Substitutions in a nanobody against a nucleoside triphosphate pyrophosphatase

Target, a nucleoside triphosphate pyrophosphatase from a bacterial candidate phylum: MTPSLILASGSPQRKRILEKLGIRFQAFPSRIDESHDGRTRVHAICKHIAFKKAQAVSESFATHWVLGVDTIVVLPSGTVCGKPESKKVARRMLREYSGRYCDVYSGIALVHHSSAKKMVRYEKTRLFFRSFSDEEIDAYLELDRWQGSSGAMTIEGVEGRWVKRIQGCYWNIVGLPVNSLKKMLTSRQVNQ

Starting binder, a 123-residue nanobody (VHH): QVQLVESGGGLVQAGGSLRLSCAASESTFIIRSMGWFRQAPGPEREFVATIIWSGGSTYYRNSVKGRFTISRDNAKNTVYLQMNNMKPEDTAVYYCAAFVIDEDTGSIIETYWGQGTQVTVSS

Computed backbone of the complex, before any changes:
């Protein structure tokens, strides 16, 4: 049986995945600055931000393991995607995916403040897309499913029409790298 | 694994209607969505319509909106495509597709395809 966790996130998707896994937790969203410069490799960025989220919350829950997660979408060009500021930007992102792919990276951190223990990992998933027309892109953008989503999409909005295949973990795309989490929770560091 | 059995294709005159159906072989599979693609002479299968299994949201290619309707029967694990006011450009092999995941691990993501059914719209 894994220990009870503090989830340093307000994400409904991450909460739902933890519930599905049968993991007991309490959510306590972090309030850290999630900005990053463009000089750092993506896997290092997501690991760093995940760690900062967990570390900040762990100060208030010193005897608990605190879980931090950060998820980043990367275009085939290598560009890190934030949330698009306009429909024009969203369309450009979707055109880049068409017939190609995007990468979803998640950093994941477990921090235990009172023992000064930490574990930080990352996980990458690649989504491969069918080709889709400008008309299909415009139809998608009219549904407003792109606003508020890094990379201009949610997996739920595209999986049944544009996704050709996925290489890696589906739940990582949703927001939680489940395989990495399971390995971390069964480790000696957590179970000492 | 999912096996898909399509039916309902054939020959129809322009302006006519056809109804395709597609049954998934096992009701215990973790199906995320089911839908229809078509292939006329050309490089790739073209998206037509999909229905998200949870909640029943539907999506359509623009050129078929208002003419085609996708629906489902959860008890039979079956999806239907009602095609009305058909046009010659709708002529294609229509493929049923099921997007499936291993929900426990999330590590394997597959689309299963039917064999395809020919739909021909004559003038």
């Amino acid at each position: 049986m894994t220990p009870s966790l503090i989830l340093a996130s307000g994400s409904p998707q991450r909460k739902r995945i933890l519930e599905k896994l049968g993991i007991r937790f309490q959510a306590f969203p972090s309030r850290i600055d999630e900005s990053h410069d463009g000089r750092t490799r993506v896997h290092a960025i997501c690991k760093h931000i995940a760690f900062k989220k967990a570390q900040a919350v762990s100060e208030s829950f010193a005897t608990h393991w605190v879980l931090g997660v950060d998820t980043i979408v990367v275009l085939p060009s290598g560009t890190v995607c934030g949330k698009p500021e306009s429909k024009k930007v969203a369309r450009r992102m979707l055109r880049e995916y068409s017939g190609r792919y995007c990468d979803v990276y998640s950093g994941i951190a477990l921090v235990h403040h009172s023992s000064a223990k930490k574990m930080v990992r990352y996980e990458k998933t690649r989504l491969f897309f069918r080709s889709f027309s400008d008309e299909e892109i415009d139809a998608y953008l009219e549904l407003d499913r792109w606003q508020g989503s890094s990379g201009a999409m949610t997996i739920e909005g595209v999986e049944g029409r544009w996704v050709k295949r996925i290489q890696g973990c589906y739940w990582n795309i949703v927001g939680l790298p489940v395989n990495s989490l399971k390995k971390m929770l069964t480790s000696r560091q957590v179970n000492q | 694994q999912v096996q898909l059995v399509e039916s309902g294709g054939g020959l129809v005159q322009a302006g006519g209607s056809l109804r395709l159906s597609c049954a998934a072989s096992e009701s215990t599979f973790i199906i995320r969505s089911m839908g229809w693609f078509r292939q006329a002479p050309g490089p790739e299968r073209e998206f037509v319509a999909t229905i998200i299994w949870s909640g029943g949201s539907t999506y359509y290619r623009n050129s078929v909106k208002g003419r085609f309707t996708i629906s489902r029967d959860n008890a039979k694990n079956t999806v239907y495509l009602q095609m009305n006011n058909m046009k010659p450009e709708d002529t294609a092999v229509y493929y049923c597709a099921a997007f499936v995941i291993d929900e426990d691990t999330g590590s394997i993501i597959e689309t299963y395809w039917g064999q395809g059914t020919q739909v021909t719209v004559s003038s």

Numbering is sequential along each chain and follows no antibody scheme. Nothing here is measured in a lab: structures and outcomes alike are computed predictions.

The site takes in target loop residues such as E159, G160 and R161, with helical residues such as K20, L143, Y170 and W171 around them. At the start, the binder's CDR1 meets target E159 and Y170, its CDR2 and framework gather around target G160 and R161, and its CDR3 reaches target Y170, W171 and K20. Each step is made on the current lead, the best design so far, and compared with it. Substitutions carry forward only where stated.

Step 1. Q: Is R32F positive, negative or null for predicted affinity? A: Negative, most likely. In CDR1, R32 forms a salt bridge with target E159 and a hydrogen bond to target Y170, and lies against both. Phenylalanine keeps the bulk but can make neither polar bond, which may be why the variant cannot be placed reliably on the target.

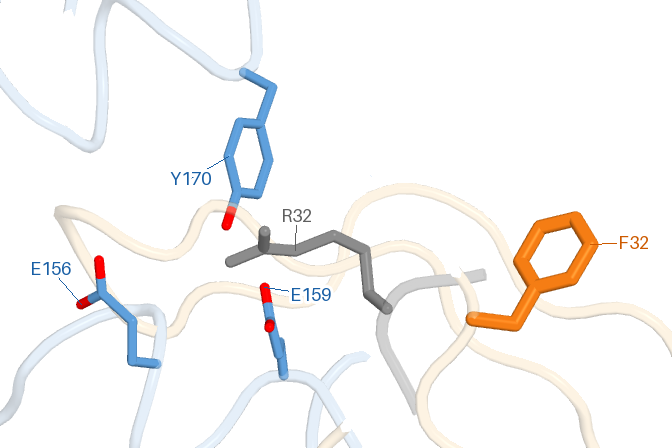
R32F laid onto the earlier design's pose near target E156, E159 and Y170, with the old side chain gray, the new one orange and target residues blue. Only one of the repeated predictions is pictured each time, with dashes for its possible hydrogen bonds; the text goes by what most predictions agree on, which may be fewer bonds.

Step 2. Q: Is it true that I101T would leave binding unaffected? A: No, predicted binding drops. I101 in CDR3 rests against the aromatic residues Y170 and W171 of the target. With threonine, no convincing bound arrangement emerges. A smaller, more polar side chain probably covers these rings less well.

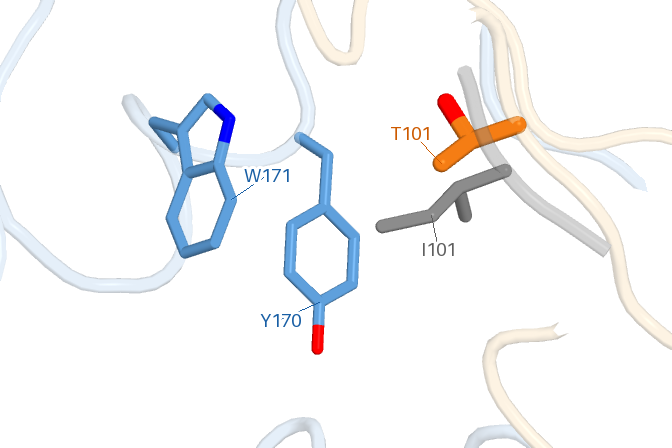
I101T with target Y170 and W171.

Step 3. Q: Does I109V improve predicted binding? A: Yes, and it joins the current lead. I109 in CDR3 has no consistent contact, whereas valine settles against target I166 and Y170. Being one carbon smaller may let it fit this hydrophobic patch. The gain comes even though binder E103 loses its salt bridge with target K20.

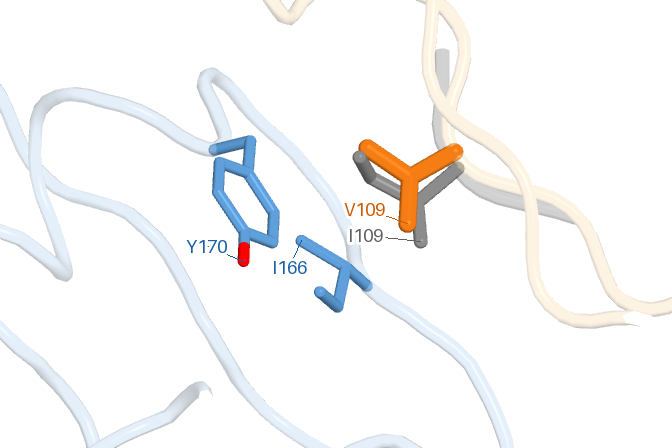
I109V with target I166 and Y170.

Step 4. Q: In which direction does F99L shift affinity? A: Downward; modelled affinity likely drops. F99 in CDR3 touches both E159 and V163 of the target, while leucine reaches only E159. Binder R32 and F37 also lose their packing against target E159 and R161, respectively, although binder Y59 gains a hydrogen bond to target R145. The broad ring may fill space that helps seat its neighbours.

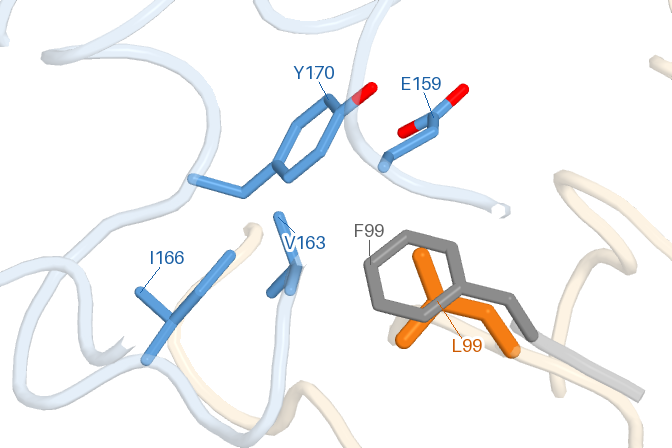
F99L with target E159, V163, I166 and Y170.

Step 5. Q: Is the S107G variant predicted to bind more strongly? A: No, it appears comparable, and the current lead keeps serine. S107 in CDR3 hydrogen-bonds to target N179. Glycine gives up that bond and only grazes target G168, which suggests that the serine hydroxyl contributes little.

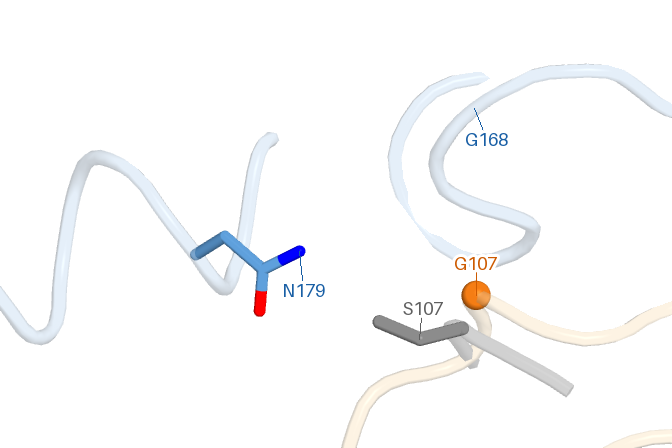
S107G with target G168 and N179.

Step 6. Q: How does R32D rate for predicted affinity: positive, negative or null? A: Strongly negative, most likely. Binder R32 pairs with target E159 and hydrogen-bonds to target Y170, while the aspartate variant has no dependable placement. A short acidic side chain cannot replace that salt bridge and would probably repel the glutamate.

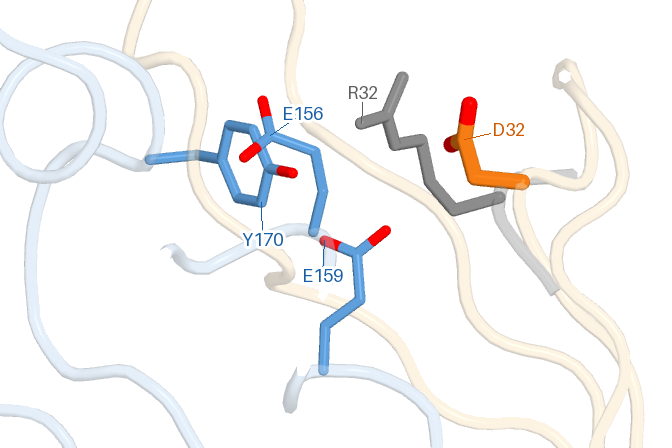
R32D laid onto the earlier design's pose, with target E156, E159 and Y170.

Step 7. Q: Would R32S leave binding unaffected? A: No, predicted binding falls sharply. Arginine's links to target E159 and Y170 again give way to an uncertain complex. Serine is neutral, so repulsion is not needed for a large loss here. Removing arginine's reach and positive charge seems to be enough.

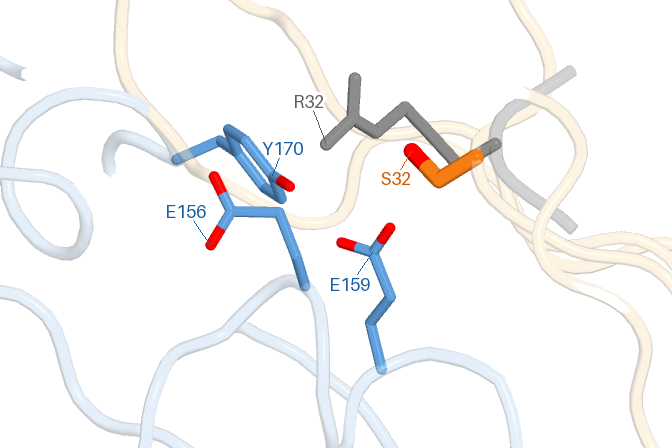
R32S laid onto the earlier design's pose, with target E156, E159 and Y170.

Step 8. Q: Does S33D improve binding? A: No, it makes predicted binding much worse. S33 in CDR1 only brushes target G160, yet the aspartate variant finds no clear way to sit on the target. The position may have little spare room, and a negative charge near target E156 and E159 could add to the cost.

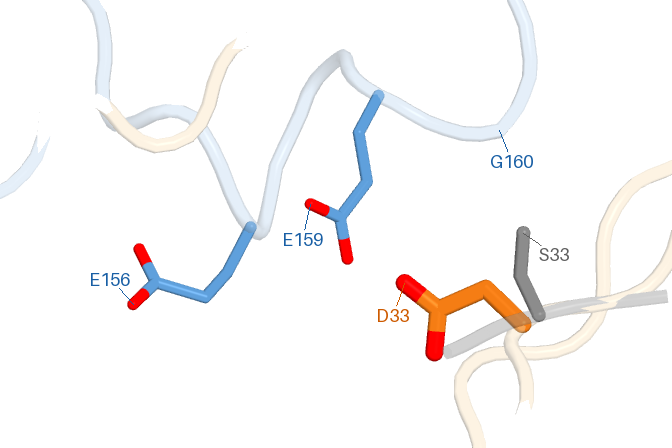
S33D laid onto the earlier design's pose, with target E156, E159 and G160.

Step 9. Q: Which way does G55S move affinity? A: Upward; predicted affinity likely rises, and the substitution is carried forward. Neither glycine nor serine at this CDR2 position makes lasting contact with the target, so the contacts do not explain the gain.

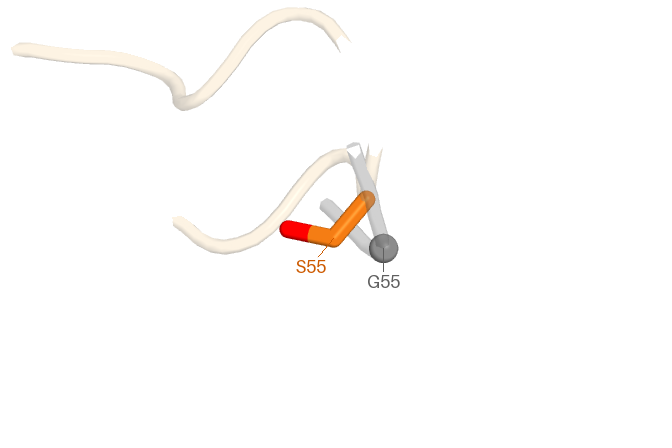
G55S, with no target residue close enough to be drawn.

Step 10. Q: Is the variant with both V100A and S107L predicted to bind more strongly? A: Yes, it appears to, and both CDR3 substitutions enter the current lead. Binder position 100 has no stable contact before or after. S107, which by now only skims target G168, becomes a leucine lying against target C169 and N179, and binder T105 gains a backbone hydrogen bond to N179. The added packing is a plausible cause, but this step cannot divide the credit between the two substitutions.

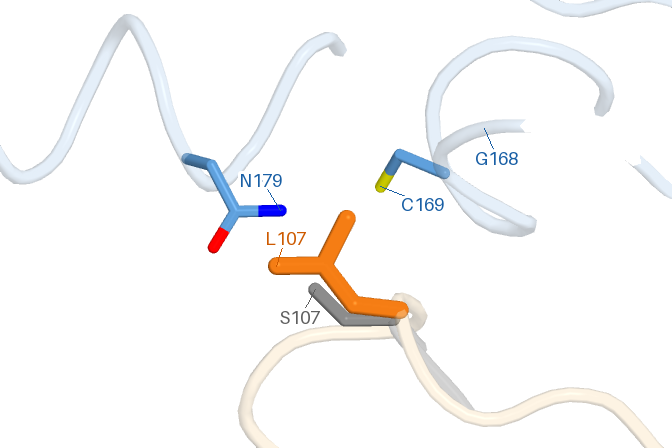
S107L with target G168, C169 and N179.

Step 11. Q: Is R32Q positive, negative or null for computed affinity? A: Most likely negative, and by a wide margin. Glutamine keeps the hydrogen bond to target Y170 but loses the salt bridge with target E159 and the packing against both. Several CDR3 contacts also go, including binder T105's bond to target N179, although binder F99 picks up target G160. Removing arginine's charge from beside the like-charged target K20 does not compensate. Every replacement so far lacks a positive charge, which points to the salt bridge as important.

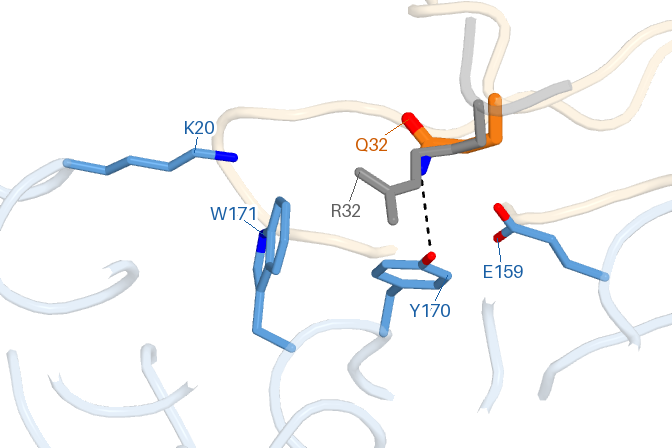
R32Q with target K20, E159, Y170 and W171.

Step 12. Q: Is it true that L107I would leave binding unchanged? A: No, modelled binding drops steeply. Binder L107 contacts target C169 and N179, while isoleucine keeps only N179. The two side chains have the same size and similar hydrophobicity, so shape is the likely issue: isoleucine branches nearer the backbone and may fit this surface poorly.

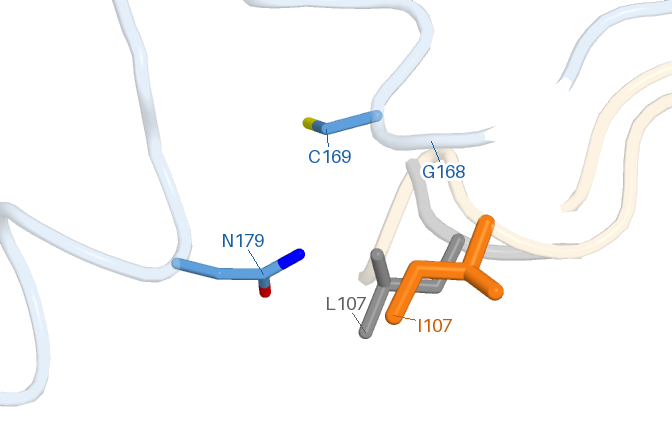
L107I with target G168, C169 and N179.

Step 13. Q: Does I30V improve predicted binding? A: Yes, and the current lead takes it on. Neither residue at this CDR1 position touches the target consistently. Elsewhere, framework W113 of the binder comes to rest against target R130. A small change in how the nanobody sits is possible, but no direct contact accounts for the result.

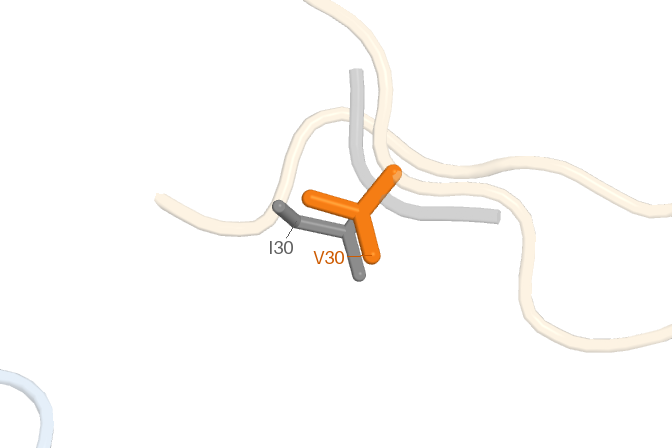
I30V, with no target residue near enough to be drawn.

Step 14. Q: In which direction does Y59T shift affinity? A: Downward; predicted affinity likely drops a long way. Y59 in CDR2 spreads across target L143, R145 and R161 and hydrogen-bonds to R145. Threonine retains only the R161 contact, presumably because it lacks the ring's surface and holds its hydroxyl too close to the backbone. A contact gained between binder F99 and target V163 does not make up for this.

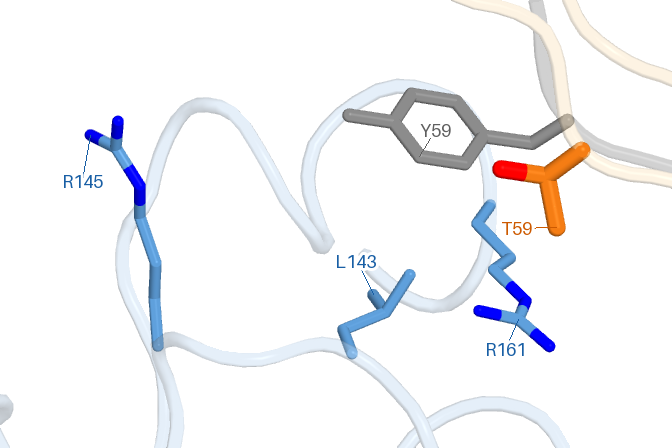
Y59T with target L143, R145 and R161.

Step 15. Q: Is the S33T variant predicted to bind more strongly? A: No, it appears to bind more weakly. Binder S33 makes only glancing contact with target G160, while threonine presses against both E159 and G160. Binder F99 gains target V163, and binder E103 loses its packing against target K20. Together with S33D, this suggests that side chains larger than serine crowd the target loop.

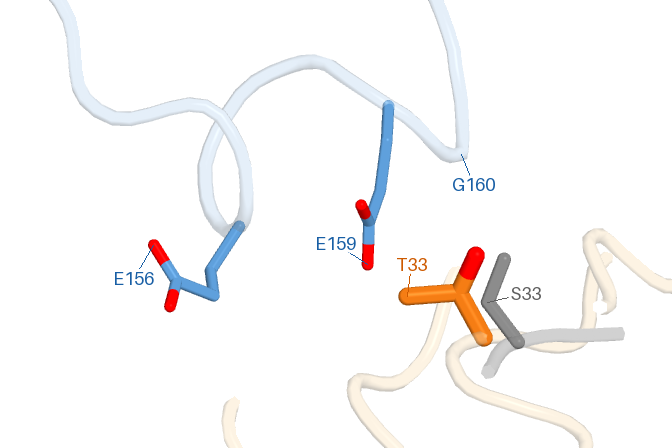
S33T with target E156, E159 and G160.

Step 16. Q: How does G106K rate for predicted affinity: positive, negative or null? A: Heavily negative, most likely. G106 in CDR3 makes a backbone-to-backbone hydrogen bond with target Y170. Lysine loses it and only brushes target G168 and C169. The loop's other contacts shift too: binder F99, I101 and E103 lose packing against target Y170, W171 and K20, respectively, while F99 gains target V163 and I166 and binder L107 bonds to the backbone of target G168. Glycine probably allows a close approach or backbone shape that lysine cannot.

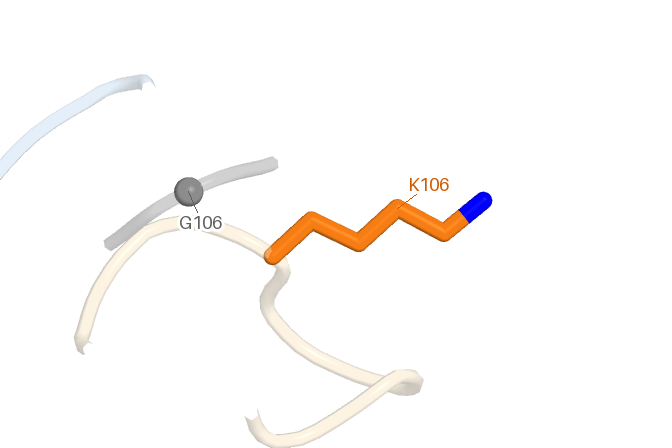
G106K with the old binder laid onto the new pose and no target residue close enough to be drawn.

Step 17. Q: Would T50Y and I52Y together leave binding unaffected? A: No, binding is expected to drop. In CDR2, T50 and I52 lightly touch target G160 and E156, respectively. Binder Y50 lies against target G160 and R161, while Y52 covers target G157, V158 and E159 and hydrogen-bonds to R161 and to the backbone of G157 and E159. Binder F99 trades target Y170 for G160, and binder F37 loses target R161. The two rings may displace more useful contacts than they add, though neither can be blamed alone.

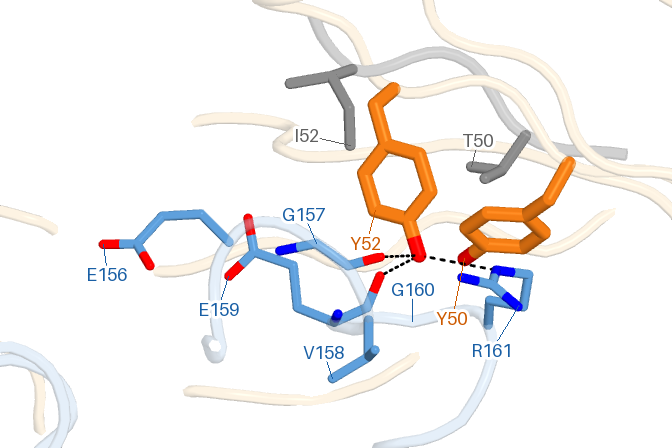
T50Y and I52Y with target E156, G157, V158, E159, G160 and R161.

Step 18. Q: Does E103D improve binding? A: No, it makes predicted binding worse. In the current lead, E103 of CDR3 again has its salt bridge with target K20, and it lies against K20 and W171. Aspartate still touches K20 and has backbone hydrogen bonds to both, but loses the salt bridge and the packing against W171. The charge is unchanged, so the shorter reach is the likely cause.

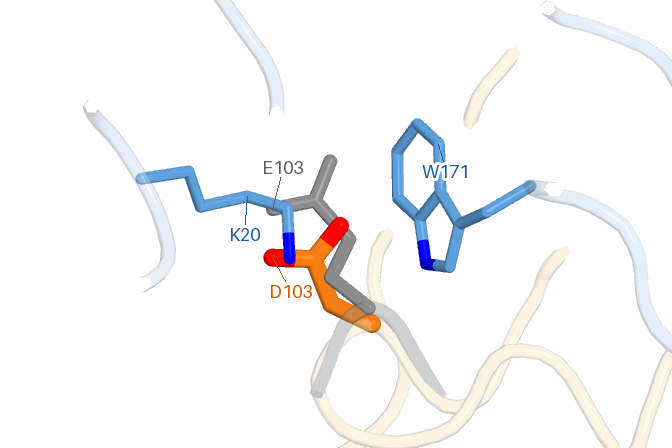
E103D with target K20 and W171.

The best design overall is the one from step 13, carrying I30V, G55S, V100A, S107L and I109V. It is predicted to bind far better than the start, and its interface is modelled with confidence.

Final sequence: QVQLVESGGGLVQAGGSLRLSCAASESTFVIRSMGWFRQAPGPEREFVATIIWSSGSTYYRNSVKGRFTISRDNAKNTVYLQMNNMKPEDTAVYYCAAFAIDEDTGLIVETYWGQGTQVTVSS

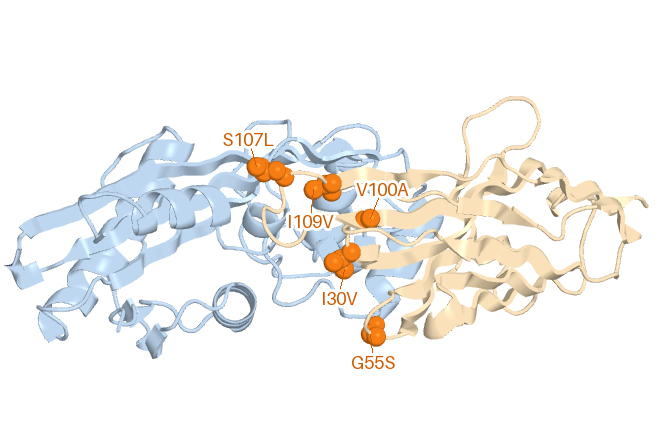
The whole final complex, with the target pale blue, the binder pale orange and the side chains that differ from the start as orange spheres.

The predictions favor a binder that surrounds target Y170 and W171 with well-fitted hydrophobic side chains from CDR3. Binder F99 lies against target E159 and Y170, I101 against Y170 and W171, and V109 against I166 and Y170, with L107 beside them on C169 and N179. Glycine at binder position 106 supplies a backbone hydrogen bond to target Y170. Exact shape appears to matter, since valine fares better than isoleucine at 109 and leucine far better than isoleucine at 107.

Around this patch, they favor long charged side chains: arginine at binder position 32 for target E159, and glutamate at 103 for target K20. A second patch uses aromatic residues, with binder Y59 across target L143, R145 and R161, and framework F37, F47 and W113 covering target R130 and R161 between them. The final model also links binder N62, D104 and T105 to target E135, K182 and N179, respectively, though no step tests these positions or the framework aromatics. Binder V30, S55 and A100 are retained without a direct contact to explain them.

The predictions argue against losing the positive charge at binder position 32, shrinking the side chains at 59, 99, 101 or 103, enlarging S33 or G106, and placing tyrosines at 50 and 52 together. Along the target loop around E159 and G160, they favor the smaller existing residues at 33, 50 and 52, even where larger ones make more contact.